The site on this bacterial UspA domain-containing protein poses a mixed chemical problem. Its helices and loops set hydrophobic side chains beside charged and polar ones, so a binder must cover the greasy surface without stranding polar groups away from water or a partner. The binder here is a nanobody. All structures and outcomes below are predictions, and none rests on a binding measurement.

Target sequence: MERILVVMKPANTNFLAGIHALNLAKRISAKVFFLLIFPYPPRQSGPHTEGQDEATLKRGVEGLIDEARSDGITVDYYTAYGNYESELVGFVQEKKVTLLVVENEPGQGNHAQRSKELLDKLHHRINCRIEVVNEKPNAQERKD

Starting nanobody: EVQLVESGGGLVQAGGSLRLSCVASGIDVSNDTLAWYRQPPGNERDWVATIYKRLTFYADSVKGRFTVSRDNAKNTLYLQMNSLEPEDTATYYCWDFDTDIWGQGTLVTVSS

The two are predicted to dock like this:
Amino acid sequence: MERILVVMKPANTNFLAGIHALNLAKRISAKVFFLLIFPYPPRQSGPHTEGQDEATLKRGVEGLIDEARSDGITVDYYTAYGNYESELVGFVQEKKVTLLVVENEPGQGNHAQRSKELLDKLHHRINCRIEVVNEKPNAQERKD
Amino acid sequence: EVQLVESGGGLVQAGGSLRLSCVASGIDVSNDTLAWYRQPPGNERDWVATIYKRLTFYADSVKGRFTVSRDNAKNTLYLQMNSLEPEDTATYYCWDFDTDIWGQGTLVTVSS
Repeated sequence: MERILVVMKPANTNFLAGIHALNLAKRISAKVFFLLIFPYPPRQSGPHTEGQDEATLKRGVEGLIDEARSDGITVDYYTAYGNYESELVGFVQEKKVTLLVVENEPGQGNHAQRSKELLDKLHHRINCRIEVVNEKPNAQERKD
Repeated sequence: EVQLVESGGGLVQAGGSLRLSCVASGIDVSNDTLAWYRQPPGNERDWVATIYKRLTFYADSVKGRFTVSRDNAKNTLYLQMNSLEPEDTATYYCWDFDTDIWGQGTLVTVSS
């Protein structure tokens, strides 16, 4: 049985990784975990805007879970506070994740280079398949 | 064969409203995951909104101003845009996630 992990951060999420993982889980009868990672444990570490981002992300994921459970998918979500890579790696090992699904987020500088750097780091620290869900507006990216 | 055709773009003054349509053929709008994206002049395509089953999701920049919906009888996806600002100027595309098909886009220009 596949055990699919979707890792999400606040801000700039479009939920496509979650939707992809749920659609896949329905097709292959997999179990899904959502892991929501926030930068630091203190609830007072950020402004109201950071708290709004956390609440918004949780609300969206809870909606996805409700829809998935009505389709018979085994799914839950978890929250973690701390370093993104460390929390993700620990969760993969603890839950024996077989497939990691991540969003390819735009960032400062070269978008493709940042995504490659993240994947390179994760590949060395975990032993499971990794799938990056991209927004693919460029036909050249799909053909290659 | 899957096709998506956007319409409803145009020139509108800041603070105005506009409704975009995306008429689909070859898919069933009621069952697919559909999204709106926009490409501002000289910039990359940005996510705007997604509709997945009964759920809707919005980018922070449009939350509270834009509403995505669908009319299953007309096999059409809508984007209602209110309180438009010049920063909303872009070519708007609809996208079907399940088939990875894009429409050709409709231009929205918001003047100050």

Residues are numbered sequentially along each chain, not by an antibody scheme. Each variant is compared with the parent sequence, the best design up to that point.

## Variant 1

Binder Tyr52 in CDR2 lies against target Ile19 and Leu64. In CDR3, Phe97 covers target Leu16, Ile19 and His20, and Asp100 grazes target Lys136. Is predicted binding weaker or stronger with Y52E, F97K and D100T?

Result: Much weaker, and the nanobody can no longer be placed reliably. Putting charges against hydrophobic surface is the likely cause, though no single mutation can be blamed.

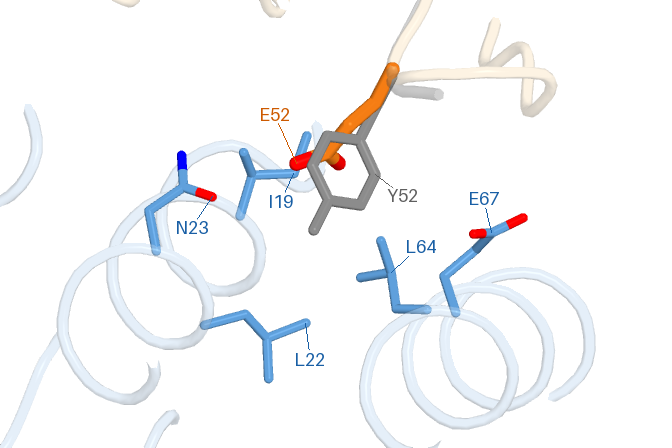
Y52E laid onto the parent's pose near target Ile19 and Leu64, with the old side chain gray, the new one orange and target residues blue. Throughout, dashed lines are the polar contacts of just the one model drawn; the text goes by what most predictions agree on, which may be fewer bonds.

## Variant 2

Binder Asp100 only brushes target Lys136. How does predicted affinity change with D100N alone?

Result: It rises, and D100N enters the parent sequence. Asn100 now rests against target Lys136. A neutral amide may be cheaper to withdraw from water than a carboxylate that formed no salt bridge.

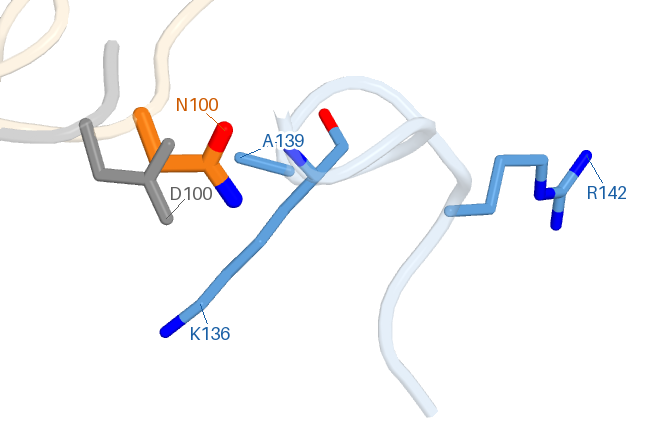
D100N beside target Lys136, Ala139 and Arg142.

## Variant 3

Binder Lys53 in CDR2 touches target Glu67 and forms a salt bridge with Asp71, close to the target's like-charged Lys26. In CDR3, Asp98 skims target Asn23 and Thr99 has no lasting contact. Would K53R, D98N and T99Y be a gain or a loss for predicted binding?

Result: A loss. Arg53 bridges to both target acids and remains near Lys26, while the other new residues make no consistent contact. These contacts do not explain the decline.

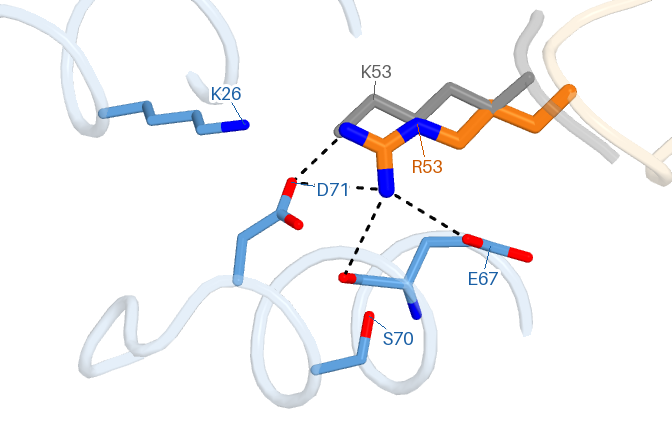
K53R among target Lys26, Glu67 and Asp71.

## Variant 4

Binder Trp95 in CDR3 leans on target Leu16 and Glu135. Should W95R be a priority when choosing binders to make?

Result: No, predicted binding falls sharply. Arg95 finds no stable partner, and the nanobody shifts, rearranging its contacts around target Leu16 and Ile19. A flexible, charged side chain probably cannot replace the ring's broad nonpolar face.

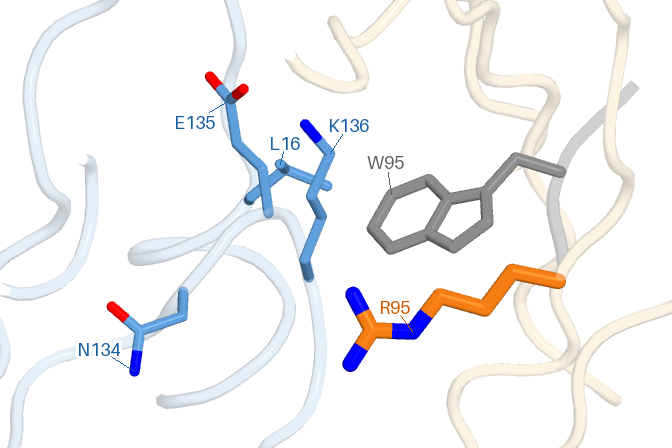
W95R near target Leu16 and Glu135.

## Variant 5

Binder Lys53 still lies along target Glu67 and pairs with Asp71. Is the binder expected to be weaker or stronger with K53Y?

Result: Far weaker, with no dependable bound pose. Tyrosine cannot form the salt bridge, and its rigid ring may fit poorly beside these acids.

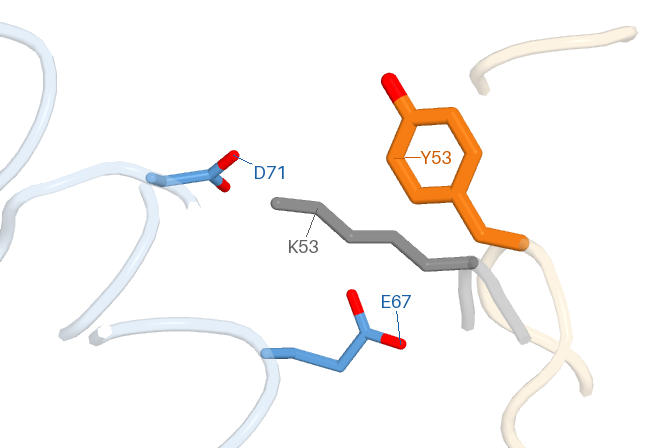
K53Y laid onto the parent's pose beside target Glu67 and Asp71.

## Variant 6

In CDR2, Arg54 forms a salt bridge with target Glu67, and Phe57 contacts target Phe15, Gly60 and Leu64. Binder Asn100 meets target Lys136. What happens to predicted affinity with R54H, F57Y and N100D?

Result: It falls steeply, and no convincing complex emerges. Undoing the helpful D100N probably contributes, as may a new hydroxyl near hydrophobic surface, but the three effects cannot be separated.

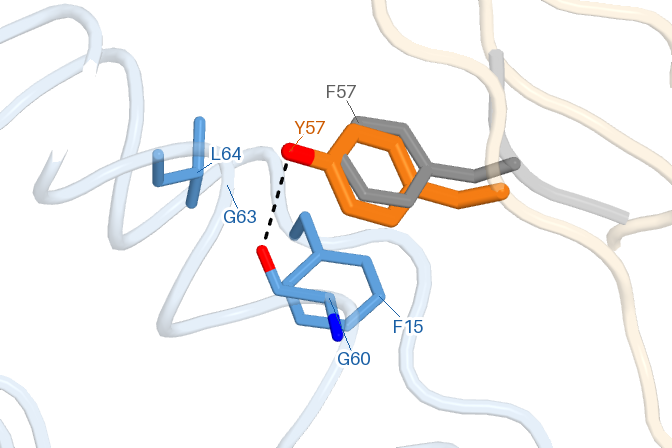
F57Y near target Phe15, Gly60 and Leu64.

## Variant 7

Binder Val29 in CDR1 has no persistent target contact. Binder Tyr52 touches target Ile19 and Leu64, and Phe97 touches target Leu16, Ile19, His20 and Val133. Are V29I, Y52W and F97Y a gain or a loss for modelled binding?

Result: A gain, and all three are carried forward. Trp52 keeps the old contacts, adds target Leu22 and Glu67, and hydrogen-bonds to Asn23. Tyr97 retains target Leu16 and His20 and hydrogen-bonds to the latter. The pose shifts, and binder Asn100 leaves target Lys136. Rings that combine packing with a hydrogen bond seem to suit this mixed surface, although this variant isolates neither.

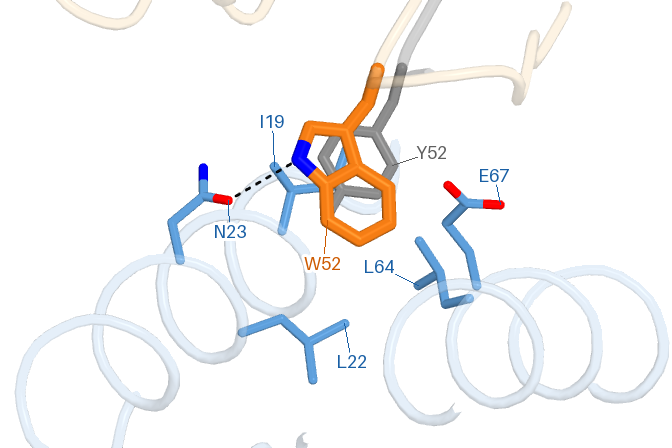
Y52W among target Ile19, Leu22, Asn23, Leu64 and Glu67.

## Variant 8

Binder Lys53 contacts target Glu67 and pairs with Asp71. Binder Trp95 and Tyr97 share target Leu16, and Tyr97 also bonds to target His20. Does a design with K53H, W95Y and Y97I deserve priority?

Result: No, computed binding falls. His53 keeps only target Glu67, Tyr95 moves to target Pro137, and Ile97 keeps only target Leu16. The lost salt bridge and ring contacts plausibly outweigh gains elsewhere, including a hydrogen bond from binder Asp98 to target Asn23.

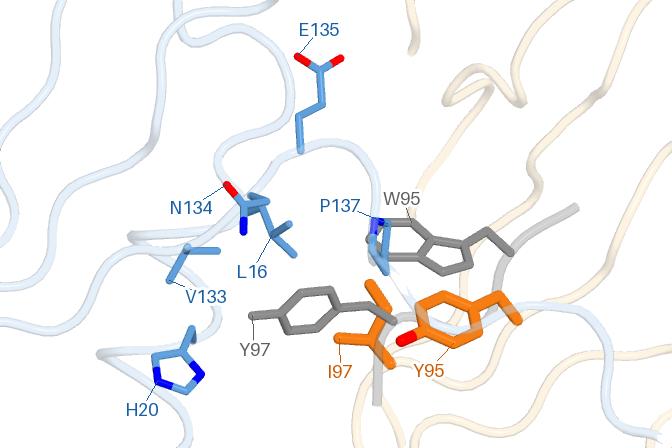
Y97I and W95Y near target Leu16, His20 and Pro137.

## Variant 9

Binder Phe57 now sits against target Phe15, Ile19 and Leu64. Does F57I make predicted binding weaker or stronger?

Result: Stronger, and F57I joins the parent sequence. Ile57 touches only target Phe15, and binder Thr33 loosens from target Ile19. However, Trp52 reaches target Ala68, Lys53 settles against target Asp71, and Arg54 gains a backbone hydrogen bond to target Glu67. The smaller side chain may let the rest of CDR2 sit closer to the helix.

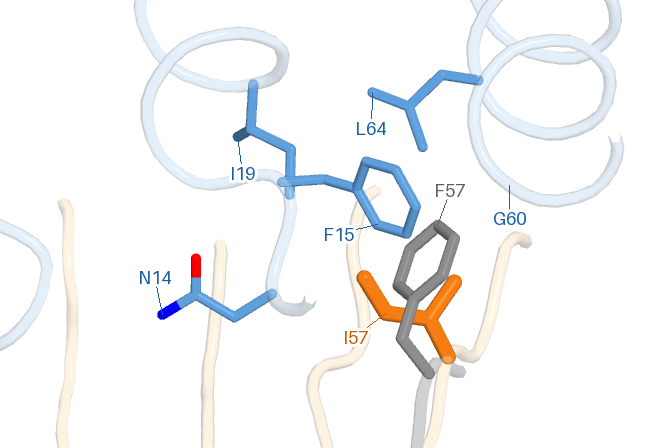
F57I near target Phe15, Ile19 and Leu64.

## Variant 10

Binder Trp52 spans target Ile19, Leu22, Leu64, Glu67 and Ala68 and bonds to Asn23. Binder Ile57 touches target Phe15, while Asn100 has no regular partner. How does predicted affinity respond to W52Y, I57M and N100F?

Result: It drops greatly, leaving no trustworthy pose. Shrinking the well-connected ring at position 52 is a plausible cause, though the other mutations may contribute.

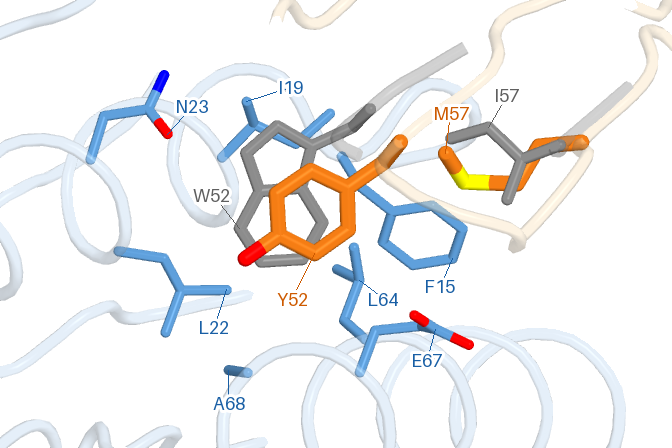
W52Y and I57M near target Phe15, Ile19, Asn23 and Leu64.

## Variant 11

Binder Leu55 in CDR2 lies across target Gly63, Leu64 and Glu67. Binder Ile57 meets target Phe15, and Tyr97 engages target Leu16 and His20. Would L55Y, I57E and Y97P bring a predicted gain or loss in binding?

Result: A large loss, with no reliable placement. Each mutation is suspect: tyrosine may crowd the helix, glutamate brings charge to a nonpolar contact, and proline removes a ring's hydrogen bond while constraining CDR3.

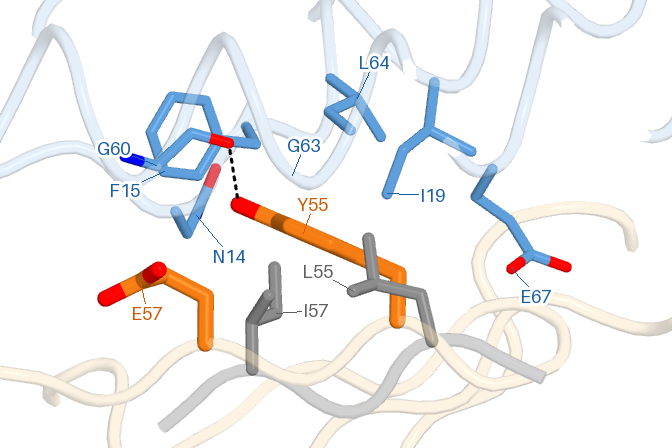
L55Y and I57E near target Phe15, Gly63, Leu64 and Glu67.

## Variant 12

Binder Thr33 in CDR1 makes only glancing contact with target Ile19 and Asn23. Is T33R worth prioritizing?

Result: No, expected binding falls severely, and the bound arrangement becomes uncertain. Light contact need not mean spare room, and a long, charged arginine probably fits badly beside target Ile19.

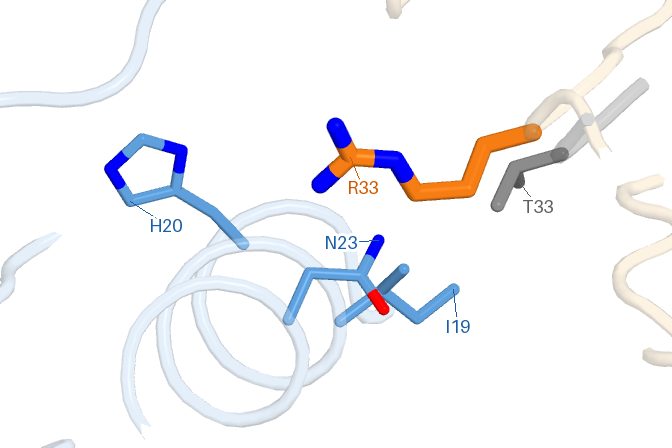
T33R beside target Ile19, His20 and Asn23.

## Variant 13

Binder Leu55 covers target Gly63, Leu64 and Glu67. Is modelled binding weaker or stronger with L55R?

Result: Weaker. Arg55 keeps target Gly63 and Glu67, hydrogen-bonds to the Gly63 backbone and forms a salt bridge with target Asp66, but loses Leu64. The polar additions apparently do not repay the lost hydrophobic packing.

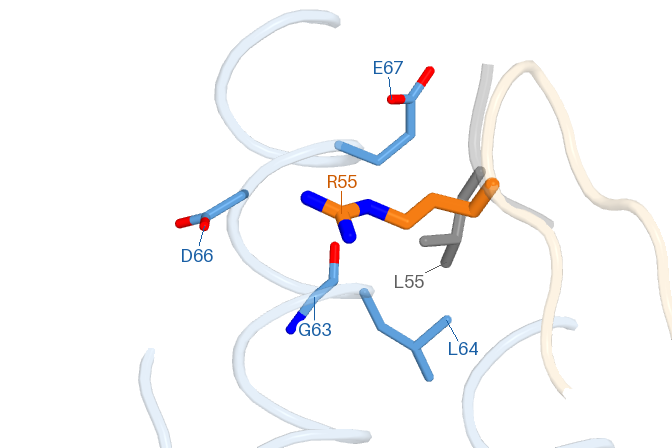
L55R near target Gly63, Leu64, Asp66 and Glu67.

## Variant 14

Binder Asp28 in CDR1 makes no sustained contact with the target. What does D28N do to predicted affinity?

Result: It holds about steady, and the parent sequence keeps Asp28. Asn28 also finds no partner, so the charge here probably matters little.

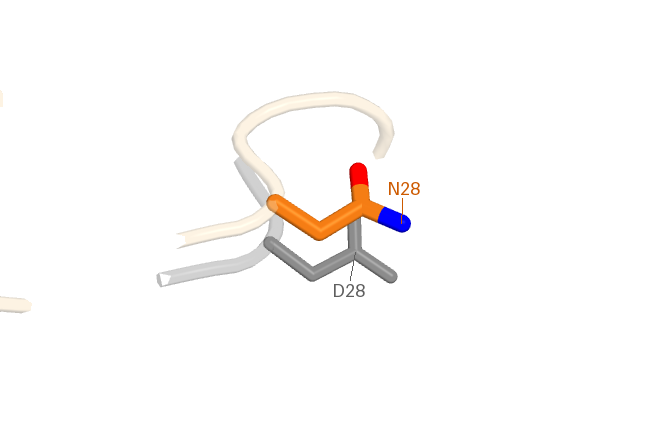
D28N, with no target residue close enough to be drawn.

## Variant 15

Binder Arg54 makes a salt bridge and a backbone hydrogen bond with target Glu67, plus a hydrogen bond to target Ser70. Would R54K be a gain or a loss for computed binding?

Result: Neither one, so Arg54 stays. Lys54 retains only the backbone bond, which suggests that the arginine's side-chain interactions add little net benefit.

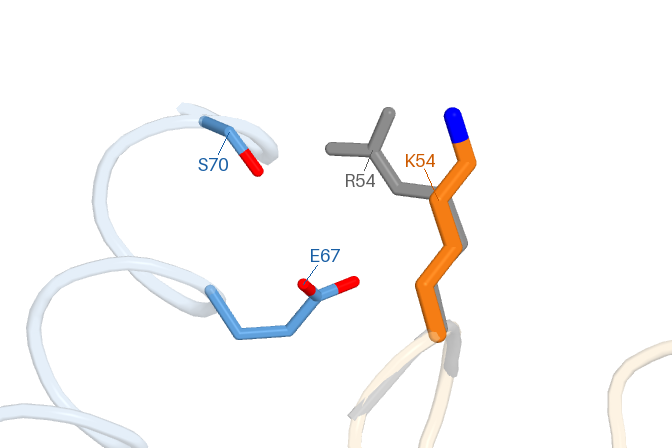
R54K beside target Glu67 and Ser70.

## Variant 16

Binder Trp52 contacts target Ile19, Leu22, Leu64, Glu67 and Ala68 and hydrogen-bonds to Asn23. Should W52Y on its own be prioritized?

Result: No, predicted binding falls sharply. Tyr52 loses target Leu22, Ala68 and the Asn23 bond. The pose shifts, bringing binder Thr33 onto target Ile19 and binder Arg45 onto target Ala139. Tyrosine can occupy this position, as it does at the start, but the indole's reach and hydrogen bond appear to serve it much better.

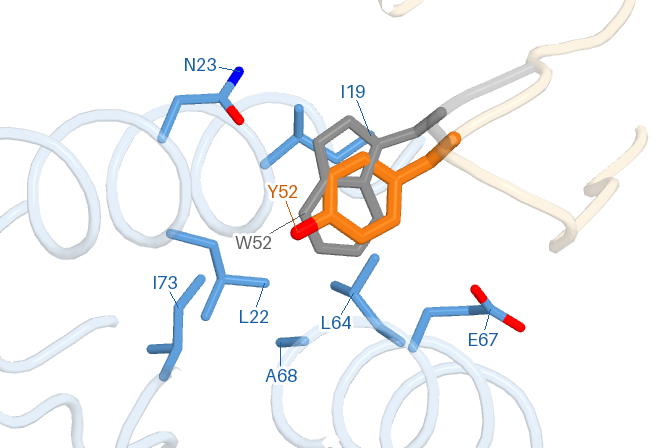
W52Y among target Ile19, Leu22, Asn23, Leu64 and Ala68.

## What the target wants

The best design overall is variant 9, which carries V29I, Y52W, F57I, F97Y and D100N. It is predicted to bind far better than the starting nanobody, with a confidently modelled interface.

Final sequence: EVQLVESGGGLVQAGGSLRLSCVASGIDISNDTLAWYRQPPGNERDWVATIWKRLTIYADSVKGRFTVSRDNAKNTLYLQMNSLEPEDTATYYCWDYDTNIWGQGTLVTVSS

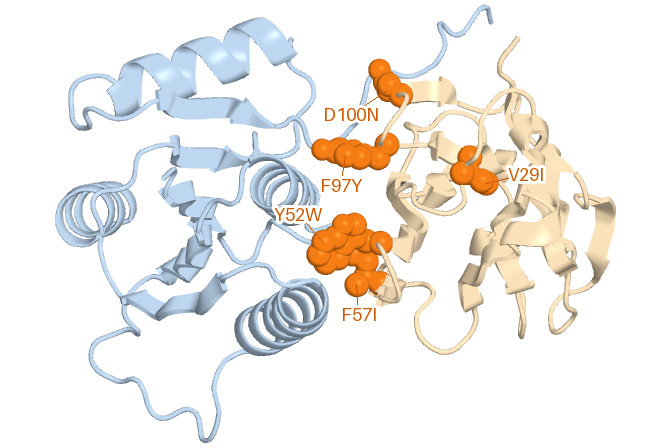
The whole final complex, with the target pale blue, the binder pale orange and side chains that differ from the start as orange spheres.

The predictions favor an interface led by CDR2. Binder position 52 wants tryptophan, which spans the patch around target Ile19 and Leu64 and bonds to Asn23. Around it, they favor lysine at 53 for target Asp71, leucine at 55 for target Leu64, and the compact isoleucine over phenylalanine at 57, beside target Phe15.

In CDR3, they favor Trp95 on target Leu16 and Tyr97 on target Leu16 and His20, although position 97, like 29, changes only alongside other mutations. Binder Asn100 improves on aspartate in the early pose but has no steady contact in the final one. Framework Trp47 and Trp102 add contacts with the target's loops, and the binder tolerates asparagine at 28 and lysine at 54.

The predictions argue against arginine at binder positions 33, 55 and 95, tyrosine at 53, and a smaller ring at 52. More generally, they favor preserving hydrophobic fit over trading it for extra polar contacts.